# Mutational analysis of a minibinder against NusA

The target is the probable transcription termination protein NusA from Thermoplasmata, or possibly one domain of it.

Target sequence: MKIKLTQQEMHYMTIAEGFIHAPIIDCIERSDRITFIVPKGKLGKAIGKEARNIKRLEQIFKKEVRFVEYDEDKKQFIINLFKPFKLDKVVVNEEEKKVSVVVNARDKGKAIGKDGRNITILREIAKRQHDINELKVL

Starting binder sequence: MSEAERAYEIMRGVVEDAKSLLRSGIISEDEATAIVRHALRKLAPYGDAEGVRRLLDRFLRFVRSQQ

Predicted complex (target, then binder):
Amino acid sequence: MKIKLTQQEMHYMTIAEGFIHAPIIDCIERSDRITFIVPKGKLGKAIGKEARNIKRLEQIFKKEVRFVEYDEDKKQFIINLFKPFKLDKVVVNEEEKKVSVVVNARDKGKAIGKDGRNITILREIAKRQHDINELKVL
Amino acid sequence: MSEAERAYEIMRGVVEDAKSLLRSGIISEDEATAIVRHALRKLAPYGDAEGVRRLLDRFLRFVRSQQ
Repeated sequence: MKIKLTQQEMHYMTIAEGFIHAPIIDCIERSDRITFIVPKGKLGKAIGKEARNIKRLEQIFKKEVRFVEYDEDKKQFIINLFKPFKLDKVVVNEEEKKVSVVVNARDKGKAIGKDGRNITILREIAKRQHDINELKVL
Repeated sequence: MSEAERAYEIMRGVVEDAKSLLRSGIISEDEATAIVRHALRKLAPYGDAEGVRRLLDRFLRFVRSQQ
């Protein structure tokens, strides 16, 4: 359970913590998106009233900012990870450390993202936080 | 480089980021101060009170120069 953070990601985390007044577990910057992982129960505090913290951090970093709530339960964490897209089904293969998800057909393209941009980020988070070797959208 | 030295260099970078954001008008003085105090608290476990004081003093001097 060793998370390797770049110097820049440590900078983002430290700055963001100063605004949200909650600890941040992990930070993944890819492309023009910064994704913060926050402890269970801290998502509302991280987002702030009317998303004020997200809006402020996006102004400061000039990048898209997302918060994902950690959960020790692997299935629930995957559900959190895919928000706002609802998952119809989550199938976990514990032995191979693989997860498959079914997303509403209407949302599947958005969940994957242009050129797989979104799913690539989600896969990295899943590996870092729950040691998931493969995350597949069916 | 030791863990303490790495932590110091990272937090020094955060202090520089706060200064740059303040100079450019992106954040307020109060916001910059909050960021810097938080960064310096992360250095406290390493026991380098002099290094923390140096960073804080440089930041406060910079803030005064912006008035």

All structures and changes in binding described here are computed, not measured.

## 1. V14Y and K42H

With the starting binder as parent, the predicted outcome for V14Y and K42H is a large loss. In the parent, helix 1 sets Val14 against target His11 and Thr14, while Lys42 of helix 2 forms a salt bridge with target Glu17. The variant cannot be placed reliably. Tyrosine may crowd the valine site, and the shorter, mostly neutral histidine is a poor replacement for lysine's charge.

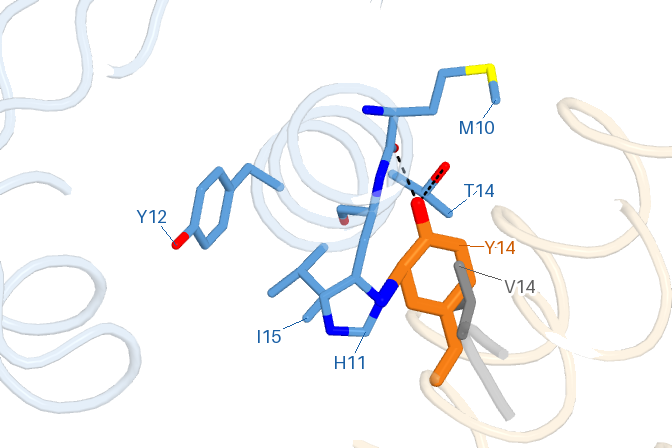
V14Y beside target Met10, His11, Tyr12, Thr14 and Ile15, with the old side chain gray, the new one orange and target residues blue. The close-ups each come from a single predicted structure, whose polar contacts are dashed; a bond that most other predictions lack is treated as absent in the text.

## 2. I26K and K42E

The variant carrying I26K and K42E is predicted to bind far worse. The parent's loop residue Ile26 touches target Ile60 and makes a backbone hydrogen bond to target Arg56. No dependable complex emerges, possibly because both mutations bring like charges together: Lys26 near target Arg56, and Glu42 near target Glu17.

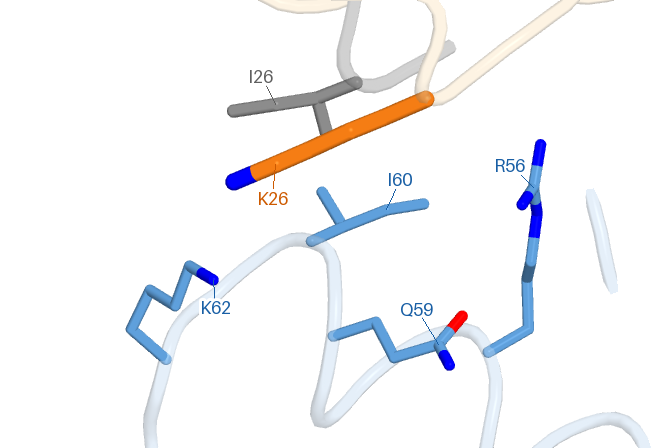
I26K with target Arg56, Gln59, Ile60 and Lys62.

## 3. E9R and A18M

If the binder takes on E9R and A18M, its engagement with the target is expected to improve, and this variant becomes the parent. Both positions lie in helix 1 and previously made no steady contact. Arg9 still makes none, but Met18 reaches target Ile15. Binder Val14 also gains target Ile15, Ile35 gains target Gly18, and Ile10 trades its backbone hydrogen bond to target His11 for packing. Better coverage of a hydrophobic patch is the likeliest explanation.

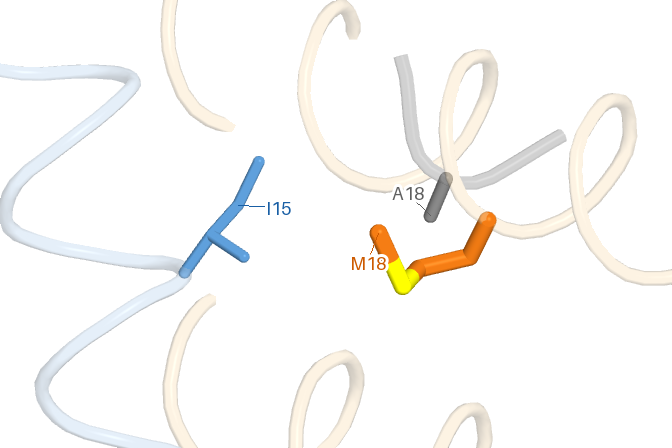
A18M with target Ile15.

## 4. R6M, D17E and I27E

Together, R6M, D17E and I27E sharply reduce predicted affinity. In the parent, Arg6 hydrogen-bonds to the backbone of target Leu5, Asp17 hydrogen-bonds to target His11, and loop residue Ile27 grazes target Phe19, Arg56 and Ile60. The variant's position is uncertain. Methionine cannot replace arginine's hydrogen bond, Glu17 may overreach, and Glu27 brings charge to a partly nonpolar surface.

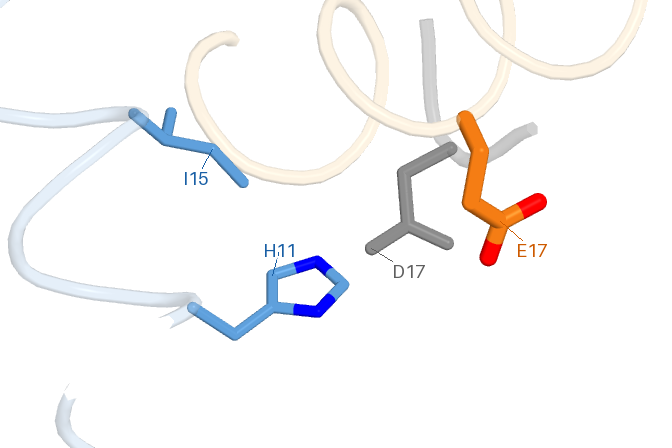
D17E with target His11 and Ile15, the variant superimposed on the parent's pose.

## 5. V14I and M18A

With V14I and M18A applied, modelled binding is greatly reduced. Ile14 retains target His11 and Thr14, but both mutated positions lose target Ile15. Binder Ile35 and His38 also withdraw from target Gly18. This supports the value of covering target Ile15, although the larger residue at position 14 may share the blame.

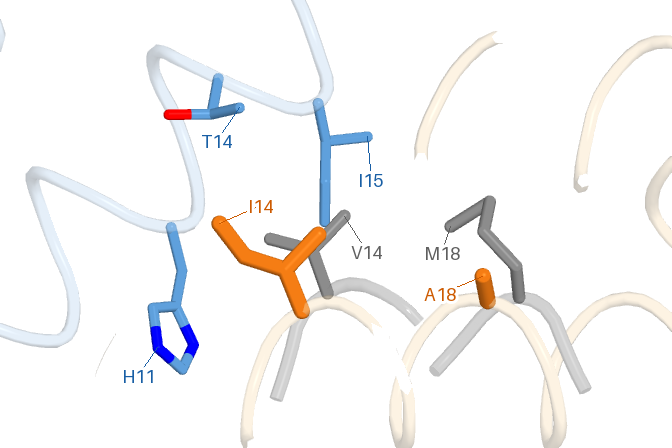
V14I and M18A with target His11, Thr14 and Ile15.

## 6. R6Y and H38Y

According to the structural model, R6Y and H38Y decrease binding. Tyr6 gives up the hydrogen bond to target Leu5 and only brushes the surface. On helix 2, Tyr38 preserves histidine's hydrogen bond to target Glu17 but loses target Thr14, as does binder Lys42. Target Ile60 exchanges binder Leu21 for Ile26. The larger ring may sit less well against the target helix.

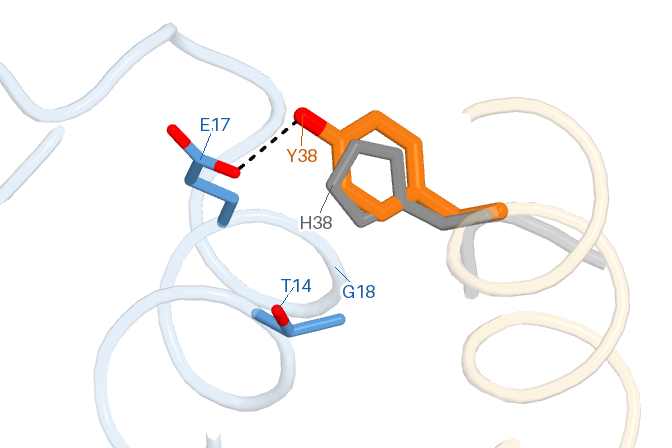
H38Y with target Thr14, Glu17 and Gly18.

## 7. I26W and I35K

Relative to the parent, the computed outcome for I26W and I35K is a large loss. The parent's Ile35, on helix 2, covers target Ile15, Gly18 and Phe19, and its Ile26 backbone binds target Arg56. The variant has no well-defined binding mode. Burying lysine on that nonpolar patch would be costly, and tryptophan may crowd the loop.

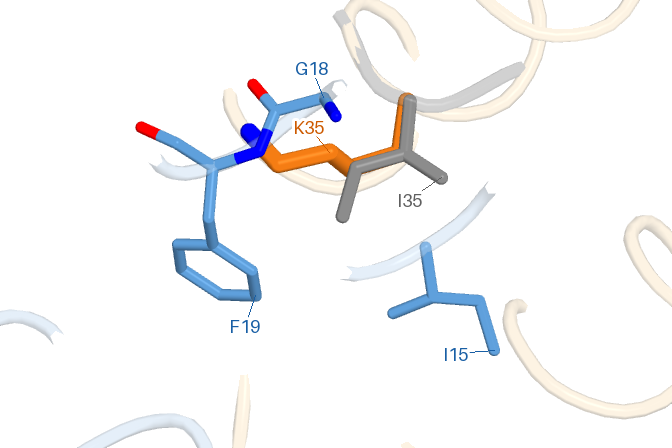
I35K with target Ile15, Gly18 and Phe19, the variant superimposed on the parent's pose.

## 8. L21M, I26V and E31D

The combination of L21M, I26V and E31D is predicted to bind worse. Met21 keeps leucine's contact with target Ile60, and Val26 keeps the backbone hydrogen bond to target Arg56. On helix 2, however, Asp31 loses glutamate's salt bridge to that arginine and scarcely meets target Phe19. The shorter acid apparently falls short in this setting.

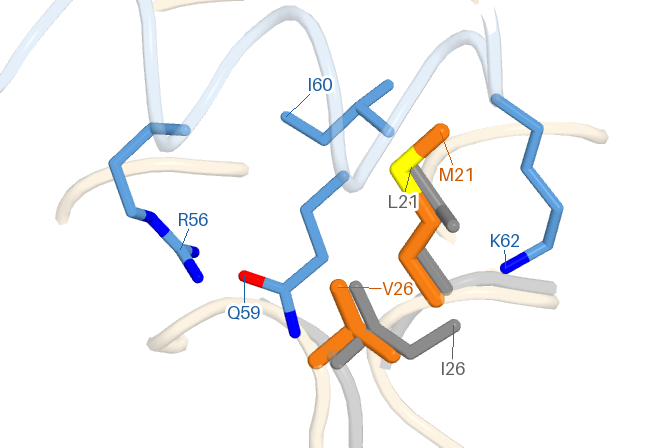
I26V and L21M with target Arg56, Gln59, Ile60 and Lys62.

## 9. A34T and I35V

Should the binder acquire A34T and I35V, its engagement is expected to strengthen, and both mutations are carried forward. Val35 covers target Ile15, Gly18 and Phe19 just as isoleucine did, while Thr34 makes new, slight contact with target Gly18 and His21. Binder Arg6 adds a hydrogen bond to the backbone of target Thr6. The smaller valine may let helix 2 settle more comfortably, but its contribution is not isolated.

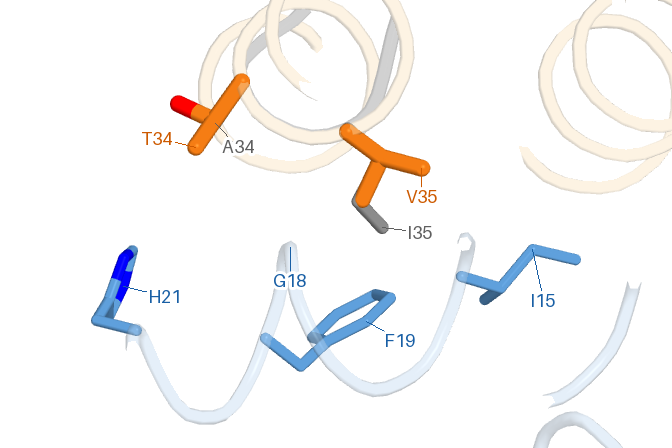
I35V and A34T with target Ile15, Gly18, Phe19 and His21.

## 10. G13Y and V35L

The G13Y and V35L pair greatly lowers predicted affinity. The parent's Gly13, in helix 1, just reaches target His11, and Val35 occupies the patch around target Phe19. The variant cannot be positioned with confidence. Tyrosine may find no room where glycine stood, and leucine, which branches farther from the backbone than valine, may fit the patch poorly.

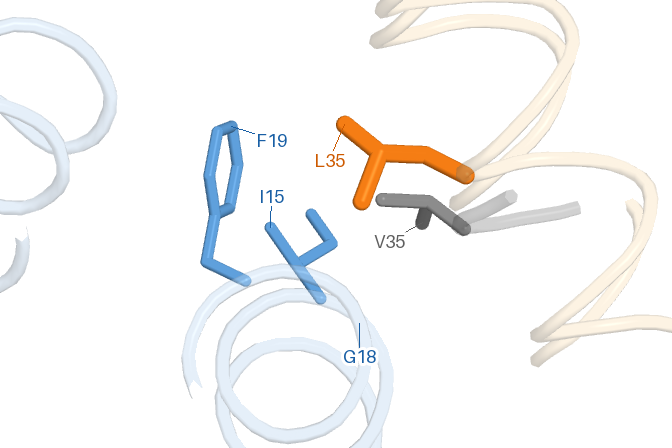
V35L with target Ile15, Gly18 and Phe19.

## 11. R6V, L21S and V35M

With R6V, L21S and V35M in place, computed binding falls steeply. Val6 touches target Gln7 but forfeits arginine's backbone hydrogen bonds, and Ser21 only skims target Ile60. Met35 keeps valine's partners and binder Asp17 gains target Ile15, yet binder Ile27 loses target Ile60 and Glu31 loses target Phe19. The interface seems to loosen at both ends.

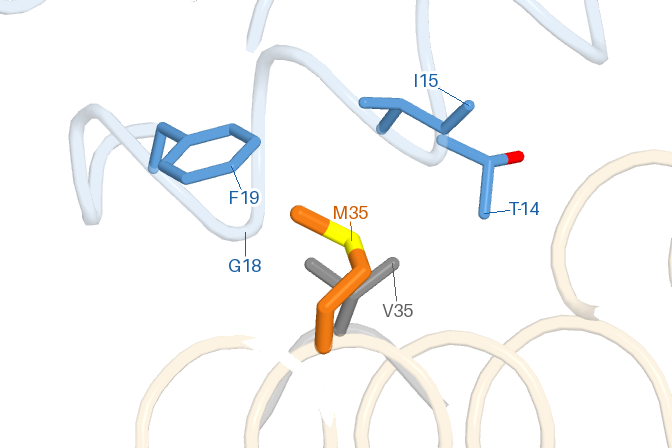
V35M with target Thr14, Ile15, Gly18 and Phe19.

## 12. E3Y, I10H and H38R

The model indicates that E3Y, I10H and H38R greatly decrease binding. Position 3 stays clear of the target. In helix 1, His10 loses target Gln7 but gains target His11 and a hydrogen bond to target Thr14. Arg38 bonds to the backbone of target Glu17 while abandoning target Thr14 and Gly18. Binder Arg6 loses its hydrogen bonds and Val14 leaves target Ile15, so the new polar contacts apparently fail to compensate for a disturbed fit.

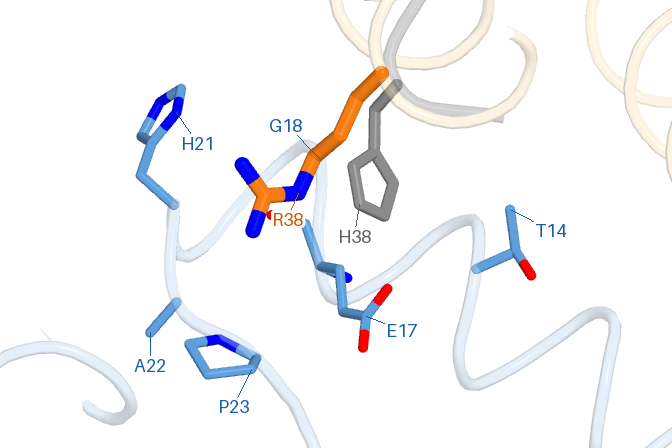
H38R with target Thr14, Glu17, Gly18, His21, Ala22 and Pro23.

## 13. I10K, I27L and V35P

Against the parent, the predicted result of I10K, I27L and V35P is a large loss. The parent's Ile10 rests on target Gln7 and Met10, Ile27 on target Ile60, and Val35 on the central nonpolar patch. No reliable arrangement is found for the variant. Lysine puts charge into a packing site, and proline probably distorts helix 2.

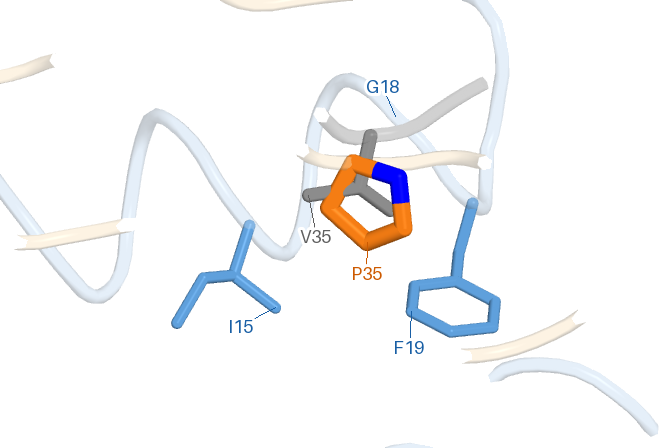
V35P with target Ile15, Gly18 and Phe19.

## 14. R9E and A39Q

The variant with R9E and A39Q is expected to bind much worse. In the parent, Arg9 and Ala39 lightly touch target Gln7 and Thr14, respectively. The variant's placement is unresolved. Because the starting binder accommodated Glu9, crowding by Gln39 on helix 2 is the more plausible cause.

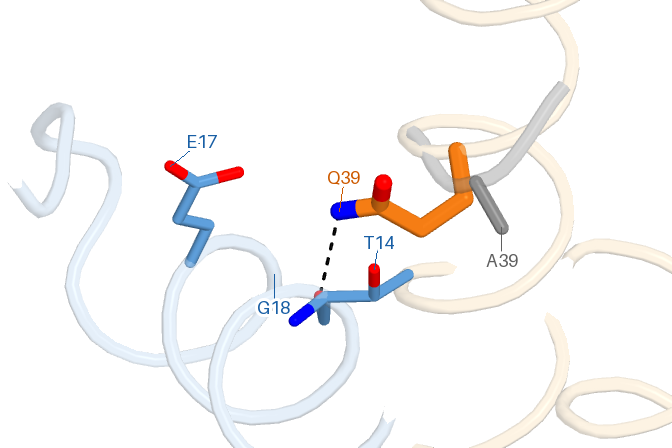
A39Q with target Thr14, Glu17 and Gly18.

## 15. E3Q and V35P

If the binder takes on E3Q and V35P, predicted engagement is severely impaired. Position 3 makes no steady contact before or after, which points to the proline. Pro35 retains target Phe19 but loses target Ile15 and Gly18. Binder Ile26, Ile27 and Glu31 also lose target Gln59, Ile60 and Phe19, respectively, consistent with a distortion that spreads from helix 2 into the loop.

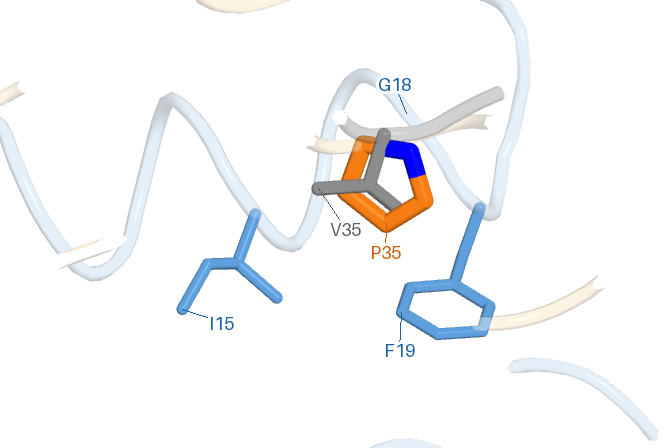
V35P with target Ile15, Gly18 and Phe19.

## 16. I27K, T34S and L43E

The mutations I27K, T34S and L43E strongly reduce modelled affinity. In the parent, Ile27 meets target Ile60, Thr34 grazes target Gly18 and His21, and Leu43 has no steady partner. The variant yields no trustworthy complex. Lys27 would place positive charge near target Arg56, while Glu43 may destabilize the binder's own packing.

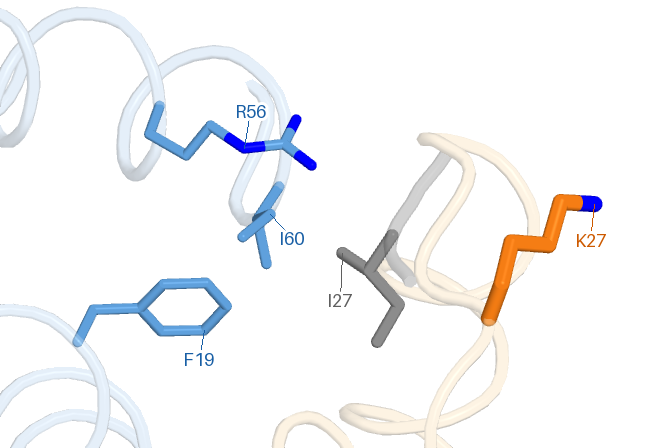
I27K with target Phe19, Arg56 and Ile60, the variant superimposed on the parent's pose.

## 17. I10H, E31R and A39R

With I10H, E31R and A39R applied, binding is predicted to drop greatly. The parent's Glu31 lies against target Phe19 and pairs with target Arg56, an attraction that Arg31 would turn into repulsion. His10 also makes a packing site more polar, and Arg39 adds bulk near target Thr14. These remain inferences, since the variant cannot be placed securely.

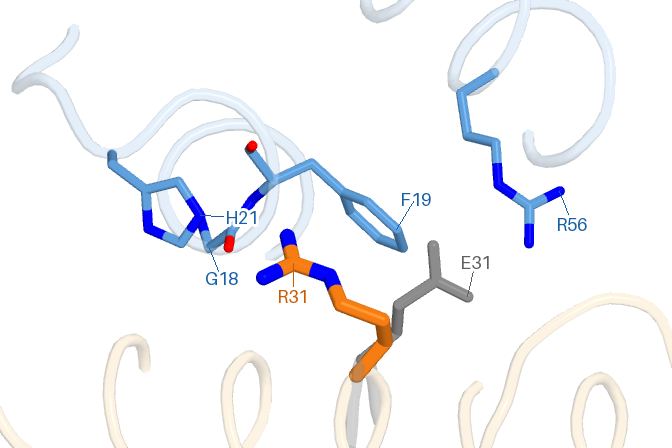
E31R with target Gly18, Phe19, His21 and Arg56, the variant superimposed on the parent's pose.

## 18. A39S and L43F

In the structural model, A39S and L43F decrease binding. Ser39, like alanine, only brushes target Thr14, whereas Phe43 newly reaches target Met10 and Thr14. Binder Val14 and Asp17 gain packing with target His11, but Lys42 loses target Thr14 and Arg6 loses its bond to target Thr6. The ring may displace established interactions, though the contacts do not clearly explain the loss.

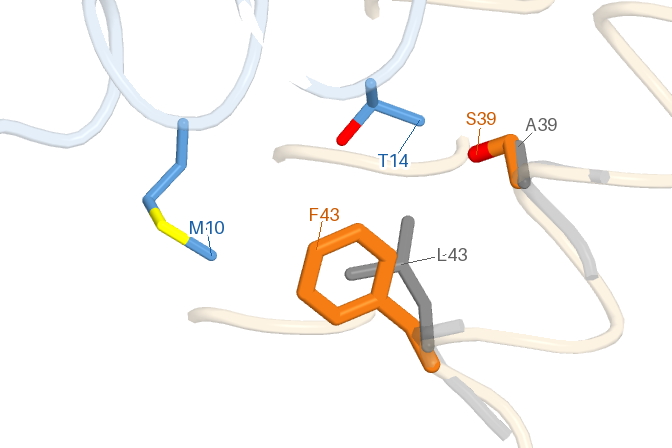
L43F and A39S with target Met10 and Thr14.

## 19. L21A, E31D and A32G

The predicted outcome for L21A, E31D and A32G is a gain, and all three are retained. Ala21 largely relinquishes target Ile60, as does Ile27, but binder Met18 now reaches both target Ile60 and Phe19, and Asp17 gains target Ile15. Gly32 makes no steady contact. Unlike in variant 8, Asp31 keeps target Phe19 and the salt bridge to target Arg56. Trimming positions 21 and 32 may allow a closer approach that suits the shorter acid.

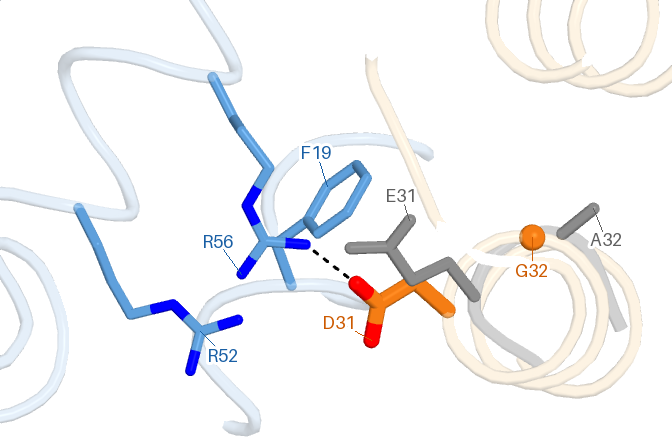
E31D and A32G with target Phe19, Arg52 and Arg56.

## The resulting design

Variant 19 is the best design overall, carrying E9R, A18M, L21A, E31D, A32G, A34T and I35V. Its interface is confidently modelled, and it is predicted to bind far better than the starting binder.

Final binder sequence: MSEAERAYRIMRGVVEDMKSALRSGIISEDDGTTVVRHALRKLAPYGDAEGVRRLLDRFLRFVRSQQ

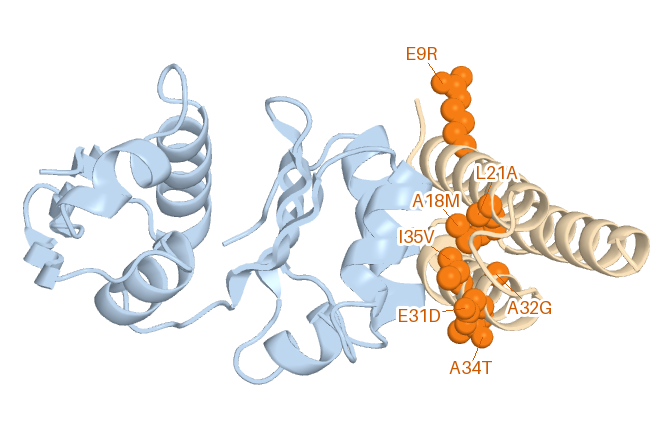
The final complex, with the target pale blue, the binder pale orange and side chains that differ from the start as orange spheres.

The predictions favor close hydrophobic coverage of target Ile15, Gly18, Phe19 and Ile60. The binder supplies this with a flexible methionine at position 18 and compact, branched side chains at 14 and 35. Ile10 extends the packing to target Gln7, Met10 and His11, while Ile26 and Ile27 line the region around target Arg56.

Around this center, the favored polar groups are binder Arg6 for the backbone of target Leu5 and Thr6, Asp17 for target His11, His38 and Lys42 for target Glu17, and an acid at position 31 for target Arg56. Whether aspartate suffices there appears to depend on its neighbors.

The predictions disfavor proline in helix 2, charge at binder positions 10, 26, 27 and 35, reversed charges at 31 and 42, and added bulk at 13, 14 and 39. Because every variant combines mutations, these preferences describe patterns across variants, and no single residue's effect is established.